# Shaping a minibinder for a PE domain-containing protein

The target is a PE domain-containing protein from Actinomycetes, possibly just one domain of it. Its site is a mostly helical surface of aliphatic and aromatic side chains, mixed with polar and charged ones.

Target sequence: MAEELWLDPDRVASGGRDLASAGKQLGTERSGIGGEVASMSSQRPWGNDDIGQTFEKNYRPIEQQVLLAWEKLGLYVEGLGDAVVDTVRAATESDQHAAVQVERTYRKRS

The starting binder, with 66 residues and three helices: SFEEAVEIFANAKPYFSFVPKDKKEQKLGTLSTALDKLNFLEGVLPPEQGKGAKDVFKAMMKVLSQ

Predicted complex (target, then binder):
């Protein structure tokens, strides 16, 4: 349980922004790795004999699936990070409008 | 789906040995950073979404750690 995180909304929001940045960078690296992997795989480093041709037939659909899954994961993680930031922002605004956050003394003692 | 993504990376693992180790290490760093942030936020995220994403990252890292 991350109870310490709920007590420090600024740290949670910072973590959320870091997560969104990591997701965005995964998307950027998907574009870069896609080019690098395609360049290397076009040279057929596994060979062009019967074994290499079998490898390539299995590999090509896997290459495309991996790059798509990578892209989708990056977008998903970015969205998770943004959702964390939005949740903290909404909770902070609710605290500002609904009640004074007086440390251990308000309603929790009543 | 997270299960589909995990399977994709698990099936991909034997096919990416041709990628140079230094390129793999660059991508591992980014994945490790994302995984660290997911772990940091684990109690804040919905359990299914955090766990699913973490499982996919672990599968991706196994591909790149060969």
């Amino acid at each position: 349980m991350a109870e310490e995180l709920w007590l420090d909304p600024d740290r949670v929001a910072s973590g959320g922004r870091d997560l969104a940045s990591a997701g965005k960078q995964l998307g950027t690296e998907r574009s870069g790795i896609g080019g690098e992997v395609a360049s290397m795989s076009s040279q057929r480093p596994w060979g062009n004999d019967d074994i290499g041709q079998t490898f390539e037939k299995n590999y090509r659909p896997i290459e495309q699936q991996v790059l798509l899954a990578w892209e989708k994961l990056g977008l998903y993680v970015e969205g998770l990070g943004d959702a964390v930031v939005d949740t903290v922002r909404a909770a902070t605004e609710s605290d500002q409008h609904a009640a004074v956050q007086v440390e251990r003394t308000y309603r929790k003692r009543s | 789906s997270f299960e589909e993504a995990v399977e994709i990376f698990a099936n991909a693992k034997p096919y990416f040995s041709f990628v140079p180790k230094d390129k793999k290490e660059q991508k591992l760093g980014t994945l490790s950073t994302a995984l660290d942030k997911l772990n940091f936020l684990e109690g804040v995220l919905p359990p299914e979404q955090g766990k699913g994403a973490k499982d996919v990252f672990k599968a991706m890292m196994k591909v790149l750690s060969q």

All structures and outcomes here are predicted by a model, and none comes from an experiment. Each step mutates the binder and is compared with the reference, the best design so far.

## The central helices and their flanks

Binder K27 touches target E29, I33 and W70, while binder F57 meets target L26, L73 and V77. What do K27Q and F57R do together?

They are predicted to impair binding severely, leaving no reliable placement. Charge among hydrophobic residues is a plausible cause, though the pair obscures each mutation's share.

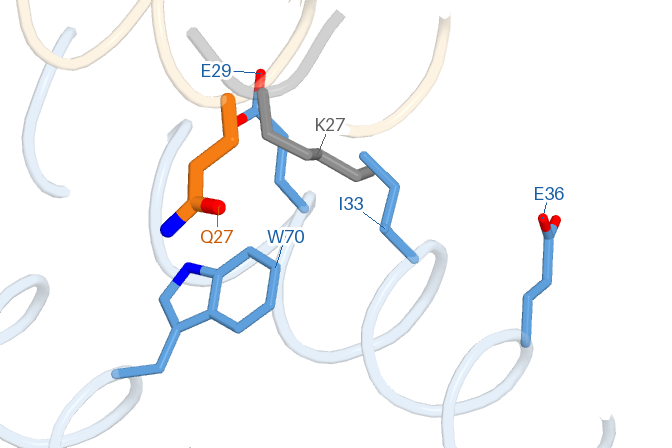
K27Q (old side chain gray, new orange) is shown with target E29, I33, E36 and W70 (blue). Each close-up shows one of several predicted models, with close polar atoms joined by dashes; the text follows the consensus of the predictions, so the two can differ.

What follows from F16Y and P20L, where the phenylalanine rests on target Y59 and V66 and the loop proline on target M40?

Predicted binding is greatly impaired, and the arrangement becomes uncertain. The added hydroxyl may fit poorly, or the loop may need proline's rigidity.

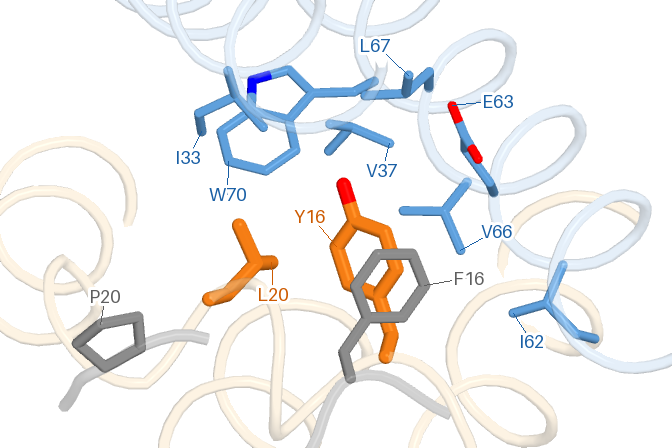
F16Y and P20L appear with target I33, V37, V66 and W70.

Binder F18 contacts target M40, S41, P45, W46 and Y59, and binder L38 contacts target L19. How do F18L and L38P fare?

A large impairment of binding is predicted, without a dependable structure. Proline probably disrupts helix 2, and losing the ring may add to the cost.

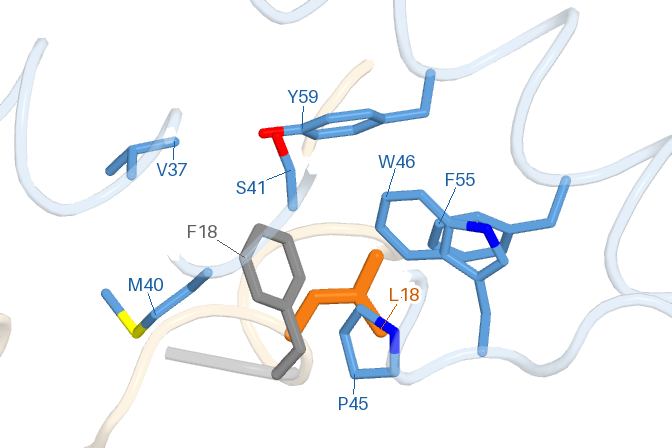
F18L is overlaid on the reference pose near target M40, W46 and Y59.

Binder Y15 lies against target F55, N58, Y59 and I62. What if Y15M accompanies P20M, beside target M40?

The pair is predicted to impair binding sharply. The new contacts are unclear, but two flexible chains may hold this region less firmly than two rings.

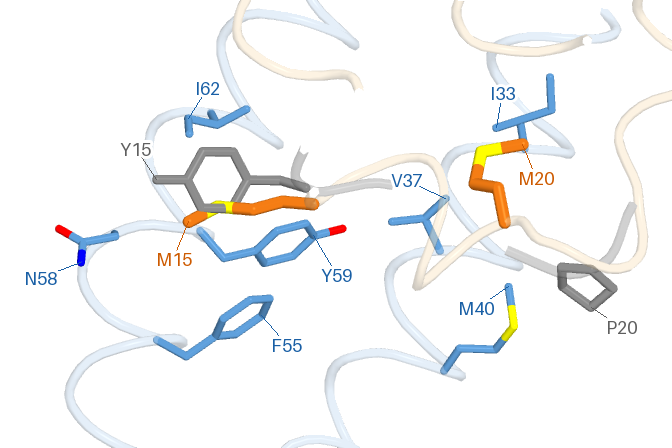
Y15M and P20M are drawn with target M40, F55, Y59 and I62.

And if P20M instead comes with I8N, whose isoleucine touches target Q65 and V66?

Modelled binding is again greatly impaired, with no settled pose. Asparagine may suit the valine poorly, although P20M could underlie both results.

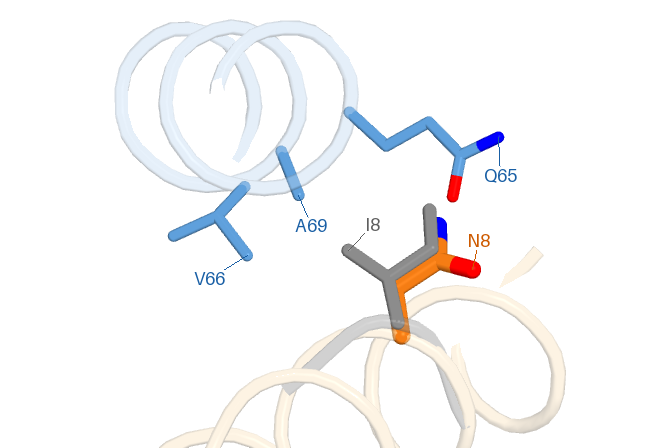
I8N is shown beside target Q65, V66 and A69.

Binder M60 touches target W70 and L73, a turn from binder F57 and its aliphatic partners. What comes of F57D with M60V?

They are predicted to impair binding heavily, and the complex is poorly defined. Both shorten side chains, and aspartate probably pays a price for burying charge.

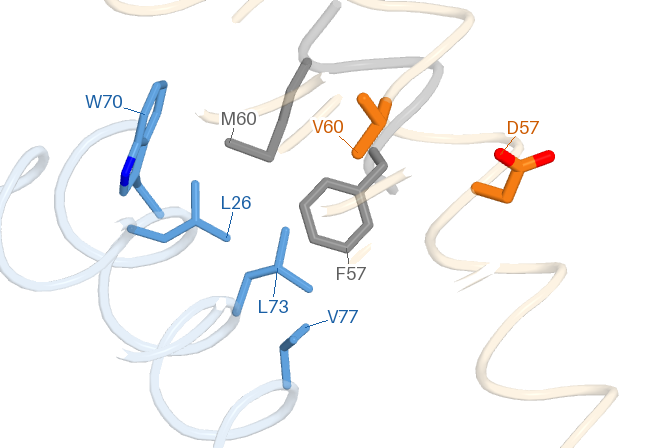
F57D and M60V are overlaid on the reference pose with target L26, W70, L73 and V77.

What does F16E do alone, replacing the ring against target Y59 and V66?

It is enough to impair predicted binding severely. No trustworthy pose emerges, but a carboxylate seems a poor substitute for nonpolar packing here.

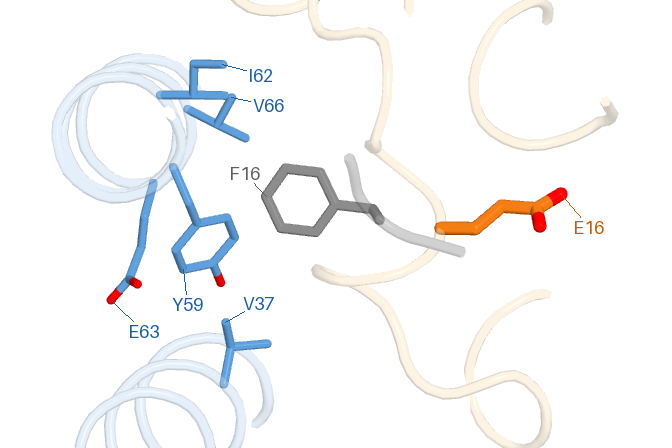
F16E appears among target Y59, I62, E63 and V66.

How does F57R fare by itself, where phenylalanine meets target L26, L73 and V77?

Binding is predicted to be greatly impaired, with the binder's position unresolved. This mutation could therefore explain the first step, and the patch probably rejects charge of either sign.

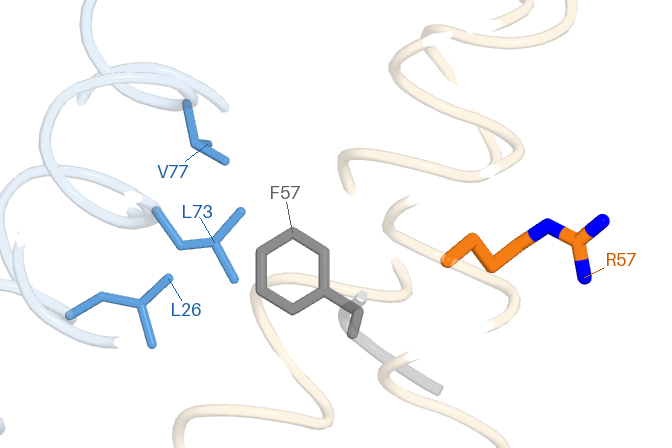
F57R is overlaid on the reference pose beside target L26, L73 and V77.

Y15F removes a hydroxyl from the ring near target Y59 and I62, and L31K replaces a leucine touching target L26 and W70. What is their joint effect?

Computed binding is badly impaired, and no clear docking remains. Lysine in hydrophobic surroundings is the likelier cause, though it is not tested alone.

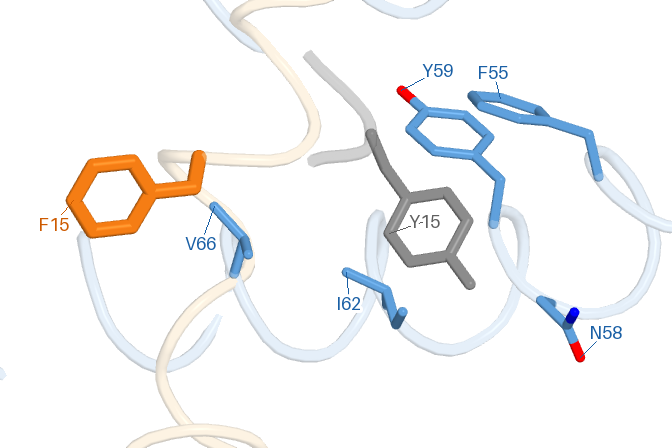
Y15F is overlaid on the reference pose near target F55, N58, Y59 and I62.

Binder A12 only grazes target I62 and V66. What happens with A12M?

It is predicted to impair binding severely, leaving the fit undetermined. Methionine may simply lack room, since light contact need not mean empty space. The start remains the reference.

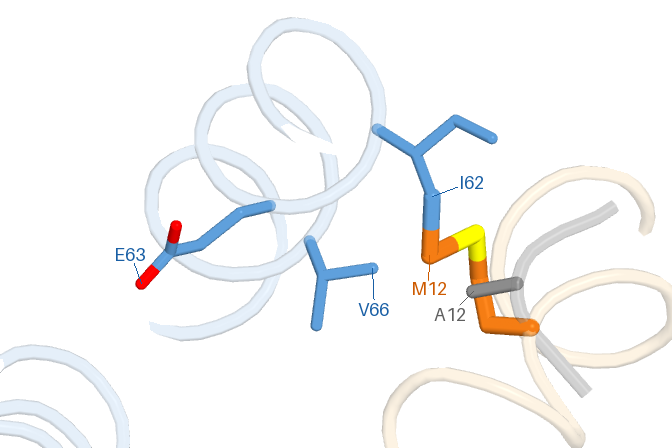
A12M is drawn with target I62, E63 and V66.

## The loop regions and helix ends

Binder L45 touches target L80 and V84, and binder Q49 touches target Y76 and L80. What do L45V and Q49R bring?

The pair is predicted to improve binding and becomes the reference. Both new residues contact target L80, and binder R49 makes a backbone hydrogen bond with target Y76. That bond may help, but neither mutation is isolated here.

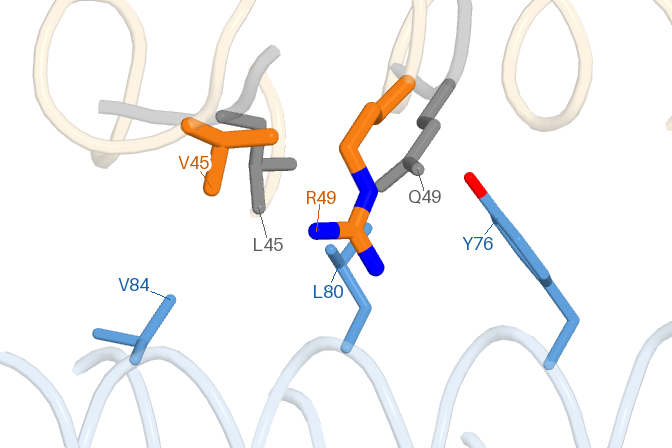
Q49R and L45V appear with target Y76, L80 and V84.

Binder K23 brushes target I33 and E36, while binder E42 has no consistent target partner. How do K23L and E42K turn out?

They greatly impair predicted binding and yield no reliable pose. The sparse original contacts do not explain this.

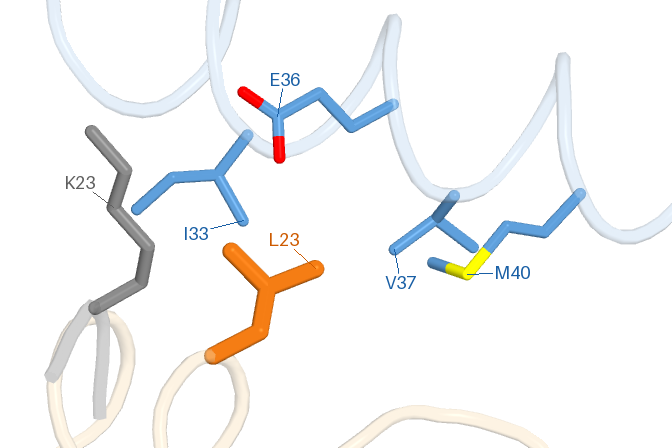
K23L is shown near target I33, E36, V37 and M40.

What about R49I, replacing the arginine that bonds with target Y76 and touches target L80?

Predicted binding is essentially unchanged, so arginine stays. Isoleucine touches both residues without the hydrogen bond, suggesting that the bond is dispensable.

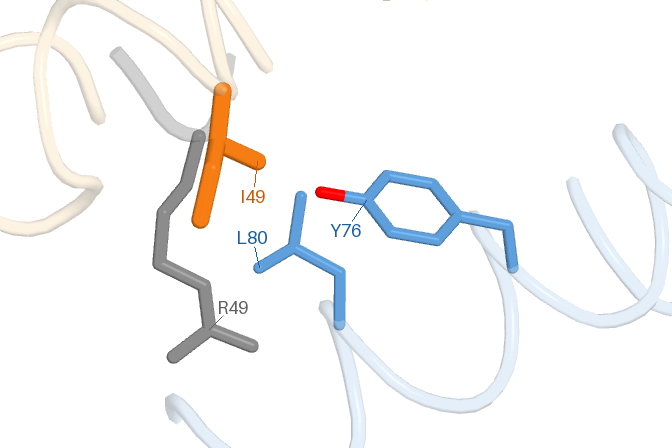
R49I is drawn beside target Y76 and L80.

## Helices 1 and 2 against the target

Binder A5 just reaches target A69, and in this reference binder Y15 contacts target V37, Y59, E63 and V66. What results from A5M with Y15F?

Binding is predicted to improve, and both are carried forward. Methionine meets target A69 and K72, while phenylalanine sits against target V37, E63, V66, L67 and W70. Either may supply better nonpolar packing, and the result casts further suspicion on L31K in the earlier pair.

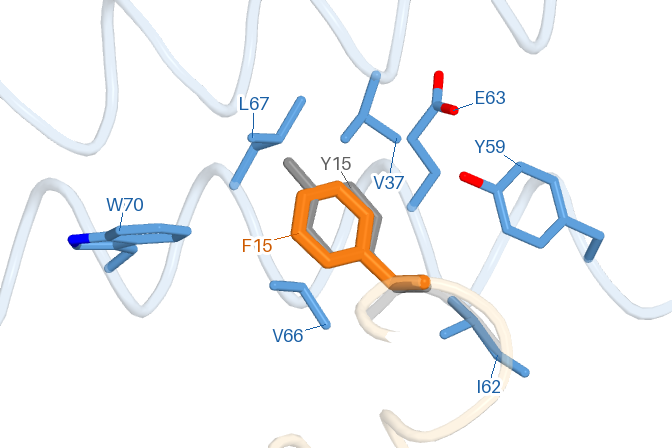
Y15F appears among target V37, E63, V66, L67 and W70.

Binder F18 now touches target V37, P45, W46 and Y59, and binder T30 hydrogen-bonds to target Q25 and E29. Where do F18H and T30L lead?

They are predicted to impair binding. Histidine contacts only target M40, and leucine lies on target A22, Q25 and L26 without those bonds. Lost aromatic packing or lost polar pairing could be responsible.

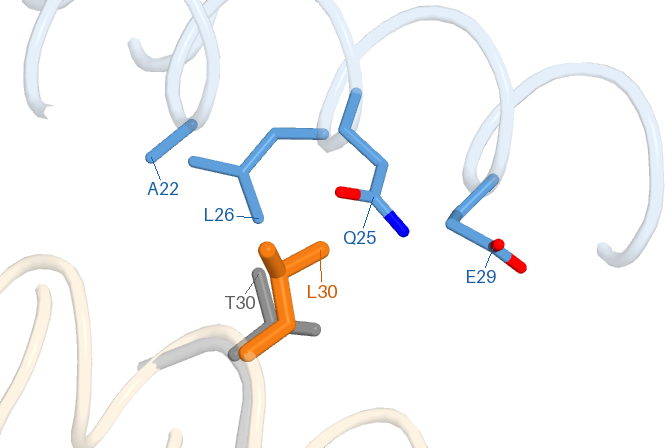
T30L is shown with target A22, Q25, L26 and E29.

What if that same ring undergoes F18Y, while L41F replaces a leucine touching target V12, G15, L19 and V84?

Modelled binding is impaired. Tyrosine keeps the ring's partners and adds target M40, and the new phenylalanine trades target V12 for G16. Binder F15, L31 and F40 lose contacts, however, so the extra bulk may unsettle packing elsewhere.

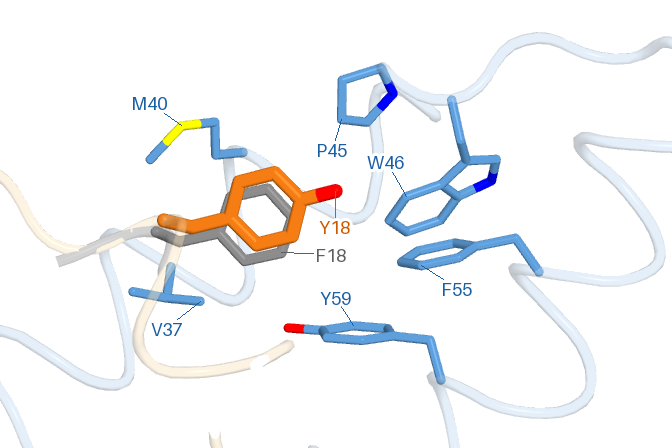
F18Y is drawn with target V37, M40, P45, W46 and Y59.

Binder K27 now forms a salt bridge with target E29 and leans on target W70. What does K27I do?

It is predicted to improve binding greatly and joins the reference. Isoleucine contacts target I33 and W70, while binder F15 gains target Y59 and binder F18 gains target F55. Hydrophobic fit appears to outweigh the lost salt bridge.

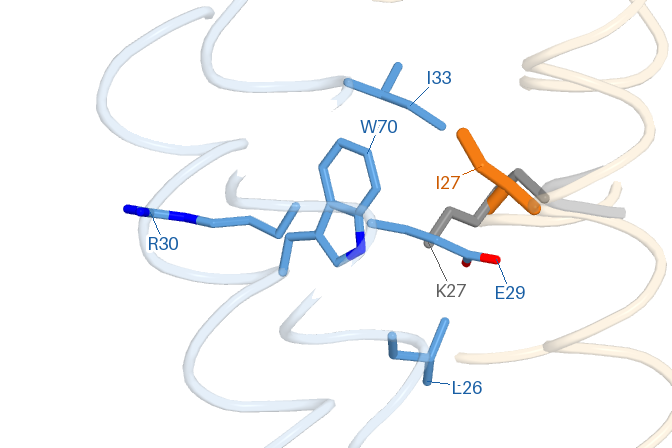
K27I appears with target L26, E29, I33 and W70.

## The beginnings of helices 2 and 3

Binder K23 now rests on target I33. How does K23W compare?

Predicted binding holds about level, and lysine is kept. Tryptophan touches target I33 and E36 but may be too exposed to contribute much.

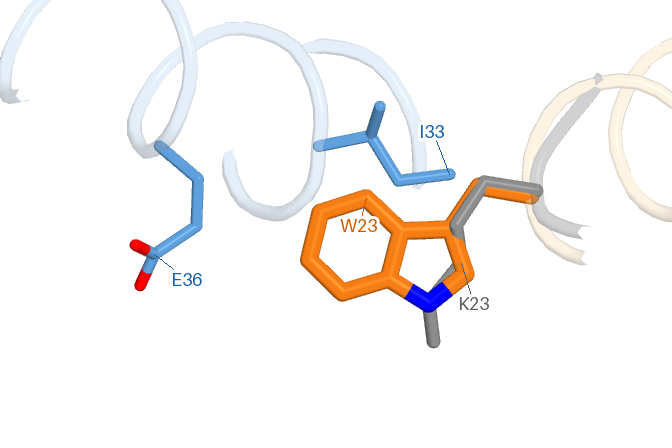
K23W is shown beside target I33 and E36.

Binder Q26 skims target E29 and I33, and binder R49 lies on target Y76. What changes with Q26S and R49H?

The pair leaves computed binding much the same, and the reference stands. Serine hydrogen-bonds to target E29 and histidine to target Y76, perhaps merely replacing bonds to water.

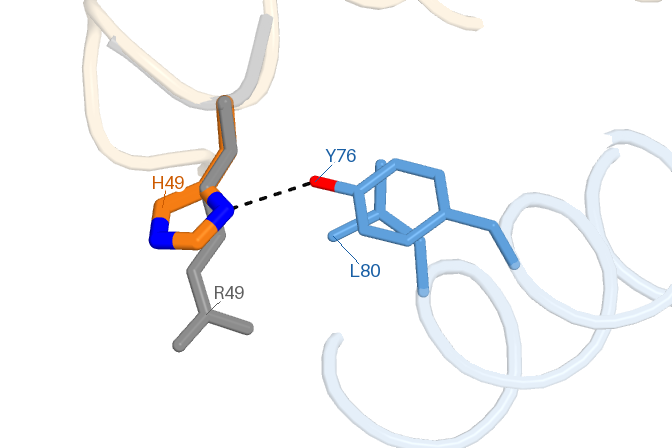
R49H is drawn with target Y76 and L80.

## The whole interface

The best design carries A5M, Y15F, K27I, L45V and Q49R. It is predicted to bind far better than the start, with a confidently modelled interface.

Final sequence: SFEEMVEIFANAKPFFSFVPKDKKEQILGTLSTALDKLNFLEGVVPPERGKGAKDVFKAMMKVLSQ

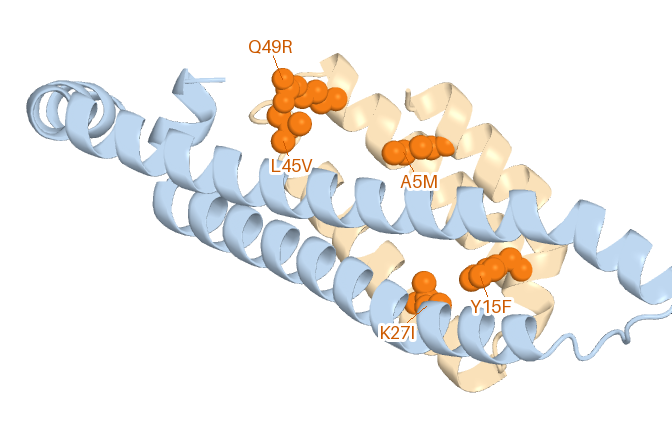
The final complex shows the target in pale blue and the binder in pale orange, with side chains that differ from the start as orange spheres.

The predictions favor a broad hydrophobic face. Binder F15, F16 and F18 cover the region of target V37, Y59 and V66, and binder F57 meets target L73 and V77. Aliphatic side chains complete it: binder I27, the clearest single gain, against target I33 and W70, binder L31 on target L26, and binder L38 and L41 on target L19. Binder M5 and V45 are supported only as members of pairs.

The favored design also keeps polar partners, with binder T30 bonding to target Q25 and E29 and the unvaried binder K37 pairing with target D18. Binder position 49 accepts varied chemistry. The predictions argue against acid at binder position 16, charge at 57 and bulk at 12. Less directly, paired mutations caution against charge at 31, proline within helix 2, and replacing binder F18 or P20.